Designing a minibinder against a TnsA endonuclease N-terminal domain-containing protein

This site asks one small protein to satisfy three kinds of chemistry: a strand edge whose backbone needs hydrogen-bond partners, nonpolar side chains on either side of it, and charged residues around the rim. The target is a TnsA endonuclease N-terminal domain-containing protein from Bacillaceae, and the sequence used may be just one domain of it.

Target sequence: MAKRNRGTTKKKIEKWTLEGRGQGVGEDYKPWLTIQDVPSEGITPRHKGWKTGRIHHLMSQLELHYLYELEWSQAVIDIREQYPLLPLERTIEIAESLGIKHPNDPKTQEPIVMTTDFMIQQSPPAMISYLQGK

Starting binder, 66 residues: MSARRLARAVLRPRVFRRGGRRVYTYRLELRSGSIITVYVFDSRANSAARRAIQVEWVVLLAAELQ

Predicted structure:
């Protein structure tokens, strides 16, 4: 019998993937983690992004301030916070090859899906490339 | 040299400080001309180990996108 909560991790990944987490672009992007998914030990701000037209879920005031800087950048066209490092097996394999303990849920000791803080889409460096290519 | 090692050789991380934290950025230029930048904040317990895993994940992504 598998240990308690190991099937829960796989079932959670399947459920969250079916809900569209970590997928979509712009207004339709849904972060892998929201402020309701993590224990709050401080201020976890929400901010409606004018570039994306959606509410961003930020894990700290530092991330909020950085979001403001991204919103002011002309090159930035999409901002995806809490982007998942999928598939889970890949980060487990990486951790193993590096000899590093993979992050686990402290309650269940099951591996968790890691996230990046931001994955940003920027306009191409078209000015330099197109000018040289023209 | 493996695709992973080659991708690491061309991936150019930038590091800067924000709010007393180091922020690592990894810029991936796609064949389409699009640019994807991955941001990793240096924070939380085991942040060095977590960052190492994230960096390798980004390197693999870059190798797949080349």
């Amino acid at each position: 019998m598998a240990k308690r909560n190991r099937g829960t991790t796989k079932k959670k990944i399947e459920k969250w993937t079916l809900e569209g987490r970590g997928q979509g672009v712009g207004e339709d992007y849904k972060p892998w983690l929201t402020i309701q998914d993590v224990p709050s030990e401080g201020i976890t701000p929400r901010h409606k992004g004018w570039k994306t037209g959606r509410i961003h879920h930020l894990m700290s005031q530092l991330e909020l301030h950085y979001l403001y800087e991204l919103e002011w950048s002309q090159a930035v066209i999409d901002i995806r916070e809490q982007y998942p490092l999928l598939p889970l097996e890949r980060t487990i394999e990486i951790a193993e090859s590096l000899g590093i303990k993979h992050p686990n849920d402290p309650k269940t000791q099951e591996p968790i899906v890691m996230t990046t803080d931001f994955m940003i889409q920027q306009s191409p460096p078209a000015m330099i490339s197109y000018l040289q290519g023209k | 040299m493996s695709a992973r090692r080659l991708a690491r050789a061309v991936l150019r991380p930038r590091v800067f400080r924000r709010g007393g934290r180091r922020v690592y950025t990894y810029r991936l230029e796609l064949r389409s001309g699009s640019i994807i930048t991955v941001y990793v904040f240096d924070s939380r317990a085991n942040s060095a180990a977590r960052r190492a895993i994230q960096v390798e994940w980004v390197v693999l992504l870059a190798a797949e996108l080349q």

The structures and binding outcomes here are all predictions, with no experimental data behind them. In the starting model, the binder's third strand, from I35 to F41, pairs with the target strand from D117 to Q122. Its second helix lies over target L85, I94 and M114, while its first strand reaches the target helix carrying Y66. Each variant is built on the running best, which at first is the starting binder.

Together, V40L and L60D are predicted to favor binding strongly. On the binder's second helix, L60 rests against target R90 and I94, whereas D60 forms a salt bridge with R90, taking over from binder E64. On the third strand, V40 only grazes target D117, while the longer leucine reaches target T116. Binder W57 loses contact with R90, and binder R4 ends up near that same positive charge. Charge pairing and better filling may both help, but their shares cannot be separated. Both changes are carried forward as the running best.

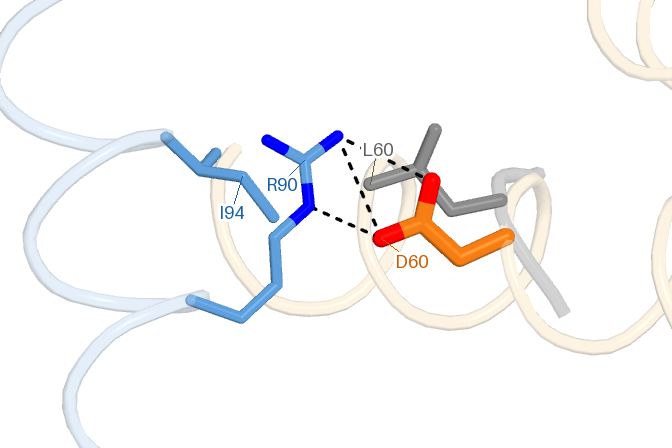
L60D beside target R90 and I94, with the old side chain gray, the new one orange and target residues blue. Throughout, dashed lines are the polar contacts of just the one model drawn; the text follows the consensus of the predictions, so the two can differ.

The V38N and I53F variant will presumably bind about as well as the running best, which stays in place. N38 keeps the valine's contact with target T116. On the second helix, I53 sits among target T91, I94, A95 and M114, and phenylalanine extends this to I100, H102 and P103. Binder A49 and Q54 lose contacts, however, so the ring may gain at its neighbors' expense.

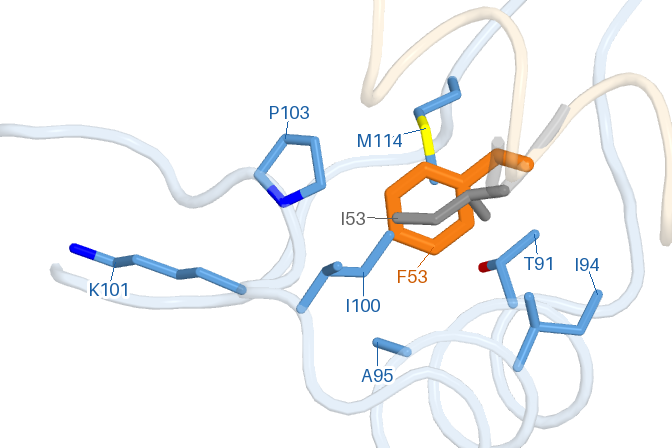
I53F among target T91, I94, A95, I100, P103 and M114.

With R27Y and V38W, the modelled interface binds worse. Binder position 27, on the second strand, makes no lasting contact either way. W38 adds target M119 to the valine's T116 contact, but binder W57 loses M119 and binder T37 loses its hydrogen bond to target Q122. The bulky indole may crowd the paired strands.

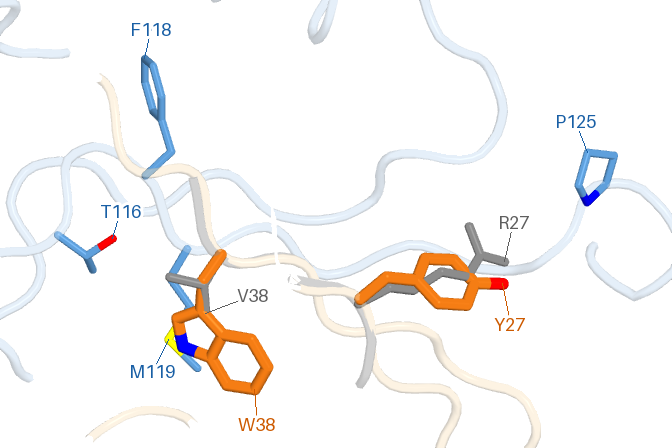
V38W and R27Y, with target T116, F118, M119 and P125.

With R27H and G33P in place, the binder is expected to bind far worse. H27 now brushes target Q122, while P33 loses the glycine's glancing contact with target P124. Further along the third strand, binder I36, V38 and Y39 lose their packing against target M119, T116 and Y66, respectively. Proline restricts the backbone and lacks an amide hydrogen, so it may distort this strand, though it is not tested alone.

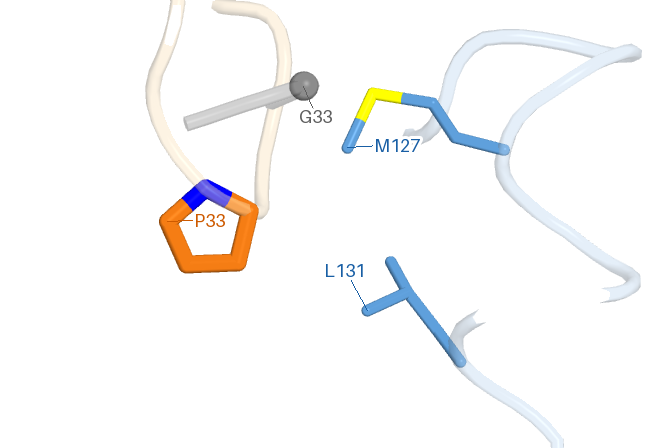
G33P, with the old binder laid onto the new pose, and target M127 and L131.

As a variant of the running best, L40H with W57F is a weaker binder in the prediction. H40 gives up target T116 and only skims D117. On the second helix, W57 lies against target Y83, L85 and M119 and hydrogen-bonds to the backbone of L86. Phenylalanine touches L85 and L86 but has no ring NH to donate. Either loss could account for the decline.

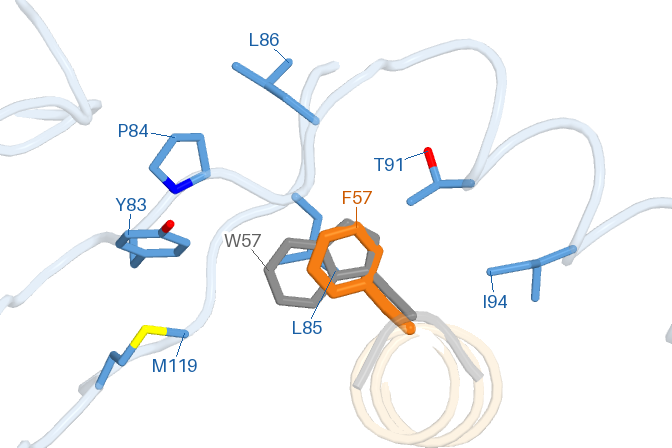
W57F beside target Y83, L85, L86 and M119.

R50E and W57L, both on the second helix, are predicted to disfavor binding. E50 keeps the arginine's contacts with target P103 and M114 despite the reversed charge. L57 keeps target L85 but trades Y83, M119 and the L86 hydrogen bond for R90, T91 and I94. This suggests that a smaller nonpolar group cannot stand in for the indole, although the charge reversal may contribute.

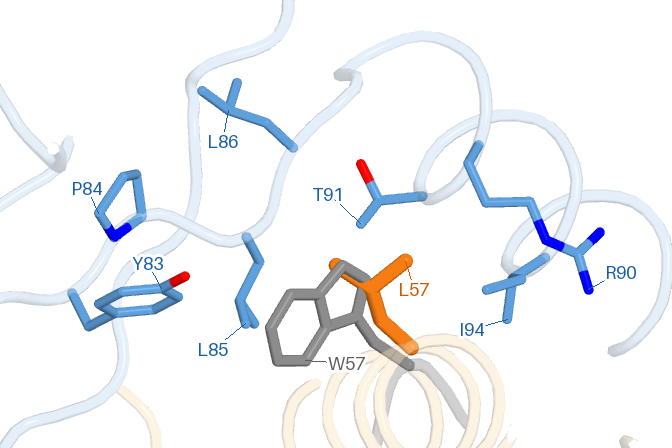
W57L among target Y83, L85, L86, R90, T91 and I94.

The R18E and R50L variant is expected to bind roughly on par with the running best, and is not kept. On the first strand, R18 forms a salt bridge with target E69. Glutamate faces that residue with the same charge, but holds on to target L62 and Y66 and gains a hydrogen bond to H65, which may compensate. L50 retains target P103 and lets go of M114. Neither arginine appears indispensable.

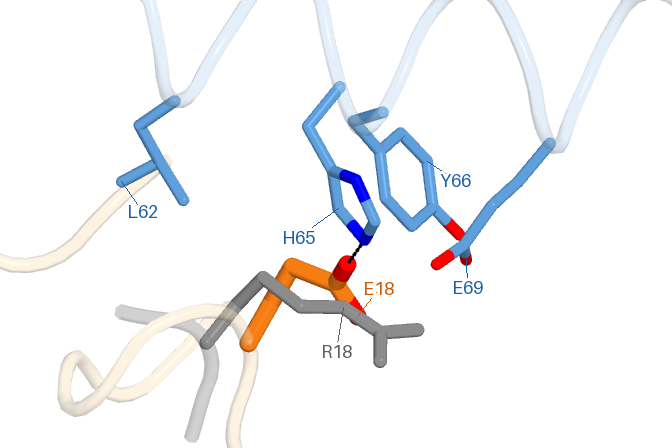
R18E beside target L62, H65, Y66 and E69.

For F41H with D60E, the computed interface binds worse. F41, on the third strand, nestles among target L62, E63, Y66, D117 and F118. Histidine keeps the backbone hydrogen bond to D117 and adds another bond to it, but loses E63, Y66 and F118. Since E60 preserves the salt bridge with target R90, the likelier cause is a smaller, more polar ring in a partly aromatic pocket.

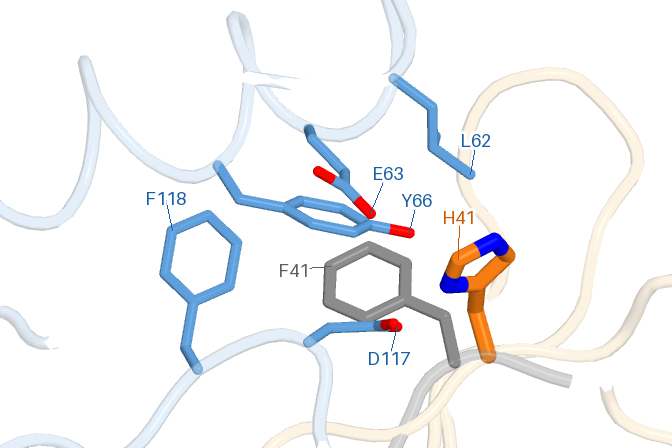
F41H among target L62, E63, Y66, D117 and F118.

Carrying R4E and A52L, the binder is predicted to bind less well. On the first helix, E4 removes a positive charge from beside target R90 but finds no stable partner. On the second, L52 presses against target I100, which the alanine only grazes, while binder A49 loses its own contact with I100. These contacts do not clearly explain the decline.

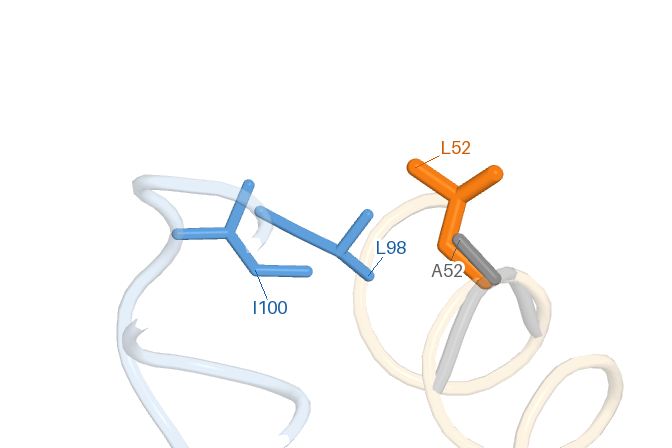
A52L beside target L98 and I100.

Relative to the running best, R18E with Y39K makes a weaker predicted binder. K39 keeps the tyrosine's backbone pairing and its contacts with target Y66, F118 and I120, and hydrogen-bonds to Y66, but brings a charge into largely nonpolar surroundings. This time E18 loses target L62 and Y66 as well as the E69 salt bridge, with no bond to H65 in return. Binder F16 also leaves Y66, so a looser hold on this target helix may share the blame.

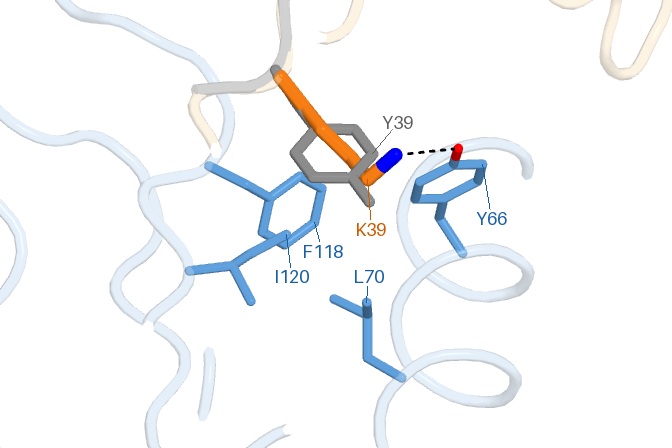
Y39K beside target Y66, L70, F118 and I120.

Y39L and W57D together are computed to disfavor binding strongly. L39 retains the tyrosine's partners and backbone bonds. D57 loses target Y83, L85, M119 and the L86 hydrogen bond, and touches only I94. Putting a short, charged side chain where a large ring covers nonpolar surface is probably the main cost.

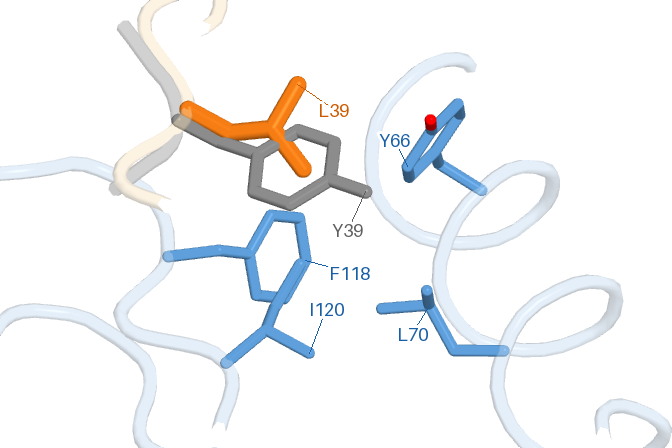
Y39L beside target Y66, L70, F118 and I120.

The R50Y and I53N variant is expected to show weaker binding than the running best. Y50 keeps target P103 and M114 and adds a hydrogen bond to the backbone of T115. N53 stays against target T91, I94 and M114 but loses A95. An amide is costly to remove from water, and it plausibly suits this patch less well than isoleucine.

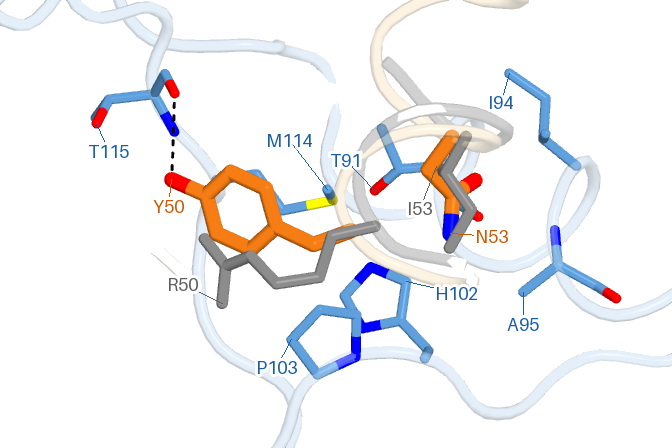
I53N and R50Y, with target T91, I94, A95, P103, M114 and T115.

For the I36R and L40F variant, the modelled interface binds better. Both changes lie on the third strand. F40 keeps target T116 and reaches L85, while R36 keeps target Q121, loses M119 and approaches the positive R80. Binder I53 gains target I100 and H102, and binder Q54 loses its hold on target L85, M114 and T115. Fuller nonpolar packing by the ring is a plausible source of the gain, though neither change is isolated. This variant becomes the running best, with D60 retained.

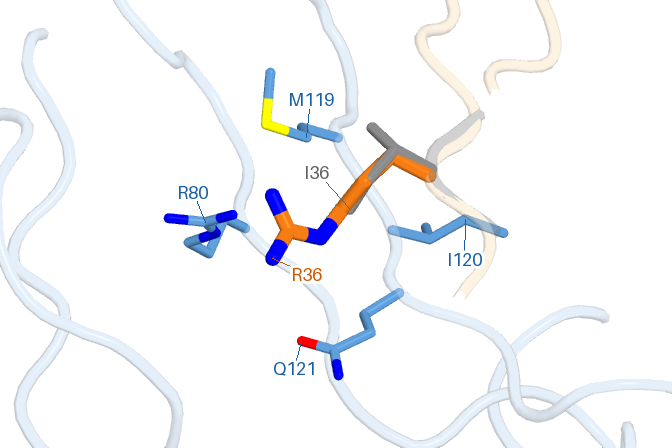
I36R beside target R80, M119, I120 and Q121.

With G19R and V38A in place, the binder is predicted to bind far worse than the new running best. In a binder loop, R19 lies against target L62, which the glycine only brushes. A38 keeps target M119 but loses T116, and binder I53 loses target H102. The loop may need glycine's flexibility, or alanine may leave a gap, but the contacts alone do not explain so large a drop.

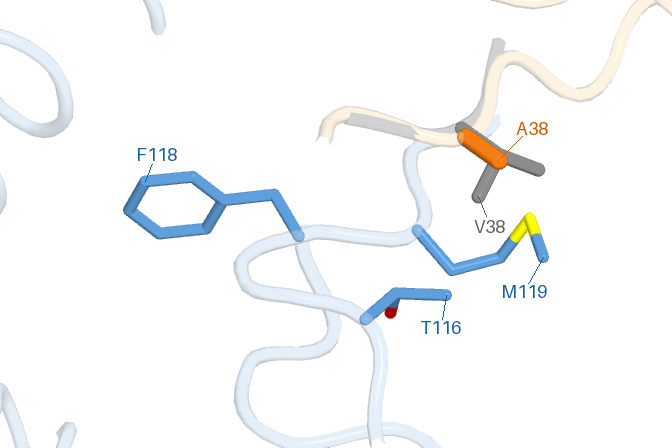
V38A beside target T116, F118 and M119.

As a variant of the running best, V23I with V38A is predicted to be about equally effective, and is not adopted. I23, on the second strand, just reaches target Y66, whereas the valine has no regular partner. A38 again loses target T116 and keeps M119. That alanine is tolerated here points toward G19R as the trouble in the previous variant, unless I23 is compensating.

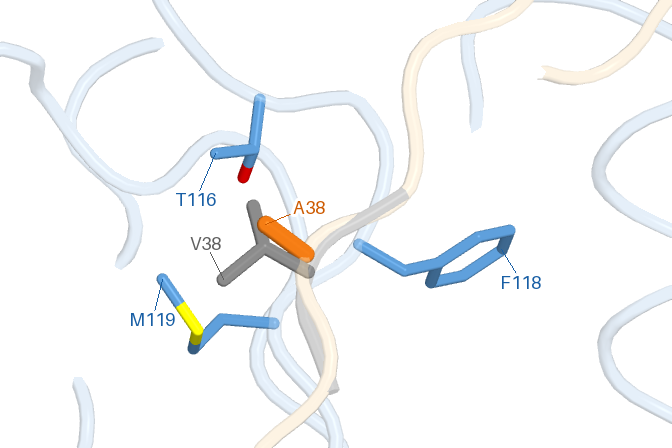
V38A with target T116, F118 and M119.

I35L and I53L are predicted to weigh heavily against binding, although each only moves a side-chain branch. L35 shifts from target Q122 to Q121 and loses its backbone hydrogen bond to Q122. Binder T37 also loses its bond to Q122, and binder R36 leaves Q121. L53 keeps all of the isoleucine's target partners except H102. Fraying at this end of the strand pairing seems the likelier cause, in keeping with leucine's weaker preference for strands.

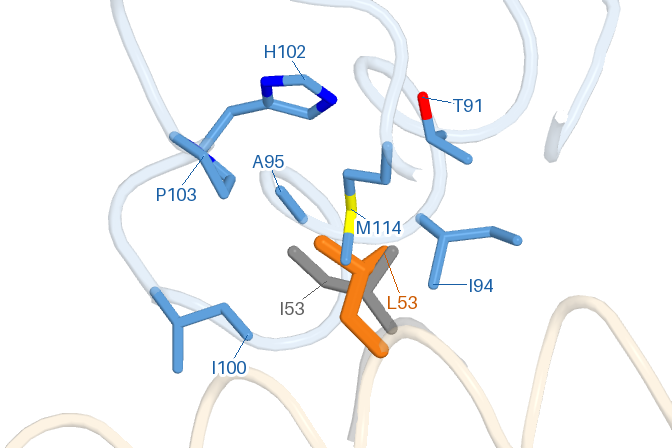
I53L among target T91, I94, A95, I100, H102 and M114.

The R50W and E56D variant is expected to show much weaker binding than the running best. On the second helix, W50 keeps target P103 but loses M114, and D56 touches target I94 as the glutamate does. The earlier R50L variant also loses M114, without an overall penalty, so the contacts do not explain this result. Tryptophan's bulk or aspartate's low helix propensity could be involved.

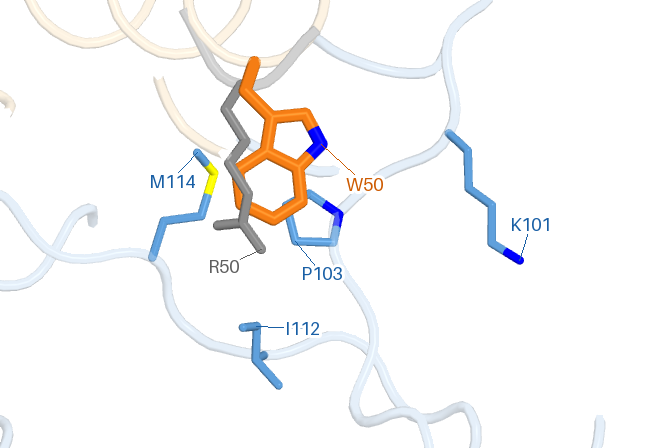
R50W beside target K101, P103, I112 and M114.

With I35V and F40V, the computed interface binds worse. V35, beta-branched like isoleucine, preserves both the backbone bond and the side-chain contact with target Q122. V40 loses target L85 and only skims T116 and D117, and binder I53 again loses target H102. The result fits a preference for a large nonpolar side chain at binder position 40.

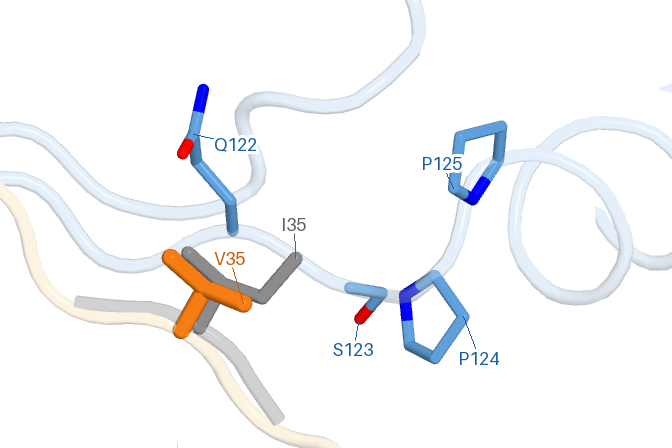
I35V beside target Q122, S123, P124 and P125.

The best design overall is the I36R and L40F variant. It differs from the starting binder by I36R, V40F and L60D, and is predicted, with a confidently modelled interface, to bind far better.

Final binder: MSARRLARAVLRPRVFRRGGRRVYTYRLELRSGSIRTVYFFDSRANSAARRAIQVEWVVDLAAELQ

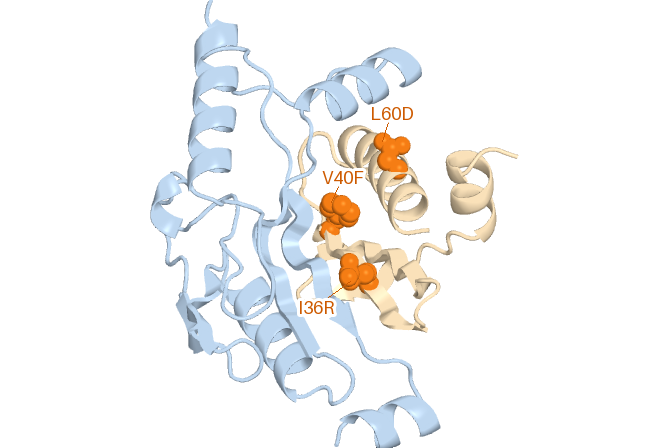
The whole final complex, with the target pale blue, the binder pale orange and side chains that differ from the start as orange spheres.

The predictions favor a binder that pairs a strand with target D117 to Q122 and covers the nonpolar surface on both sides. Because the changes come in pairs, preferences at single positions are inferences. Along the binder's strand, they point to a beta-branched residue at 35, tyrosine at 39, and phenylalanine at both 40, toward target L85 and T116, and 41, toward target Y66 and F118. Binder position 38 can accept small side chains, and 36 accommodates arginine. On the binder's second helix, the predictions favor isoleucine or perhaps phenylalanine at 53, tryptophan at 57 for its broad ring and its hydrogen bond to target L86, and aspartate at 60 opposite target R90.

The predictions argue against polar replacements at binder positions 40, 41 and 53, smaller residues at 57, and tryptophan at 38 or 50. They also counsel caution with changes that could disturb the binder's backbone, such as G19R, G33P, I35L and E56D. An added contact or hydrogen bond is not enough by itself to improve predicted binding.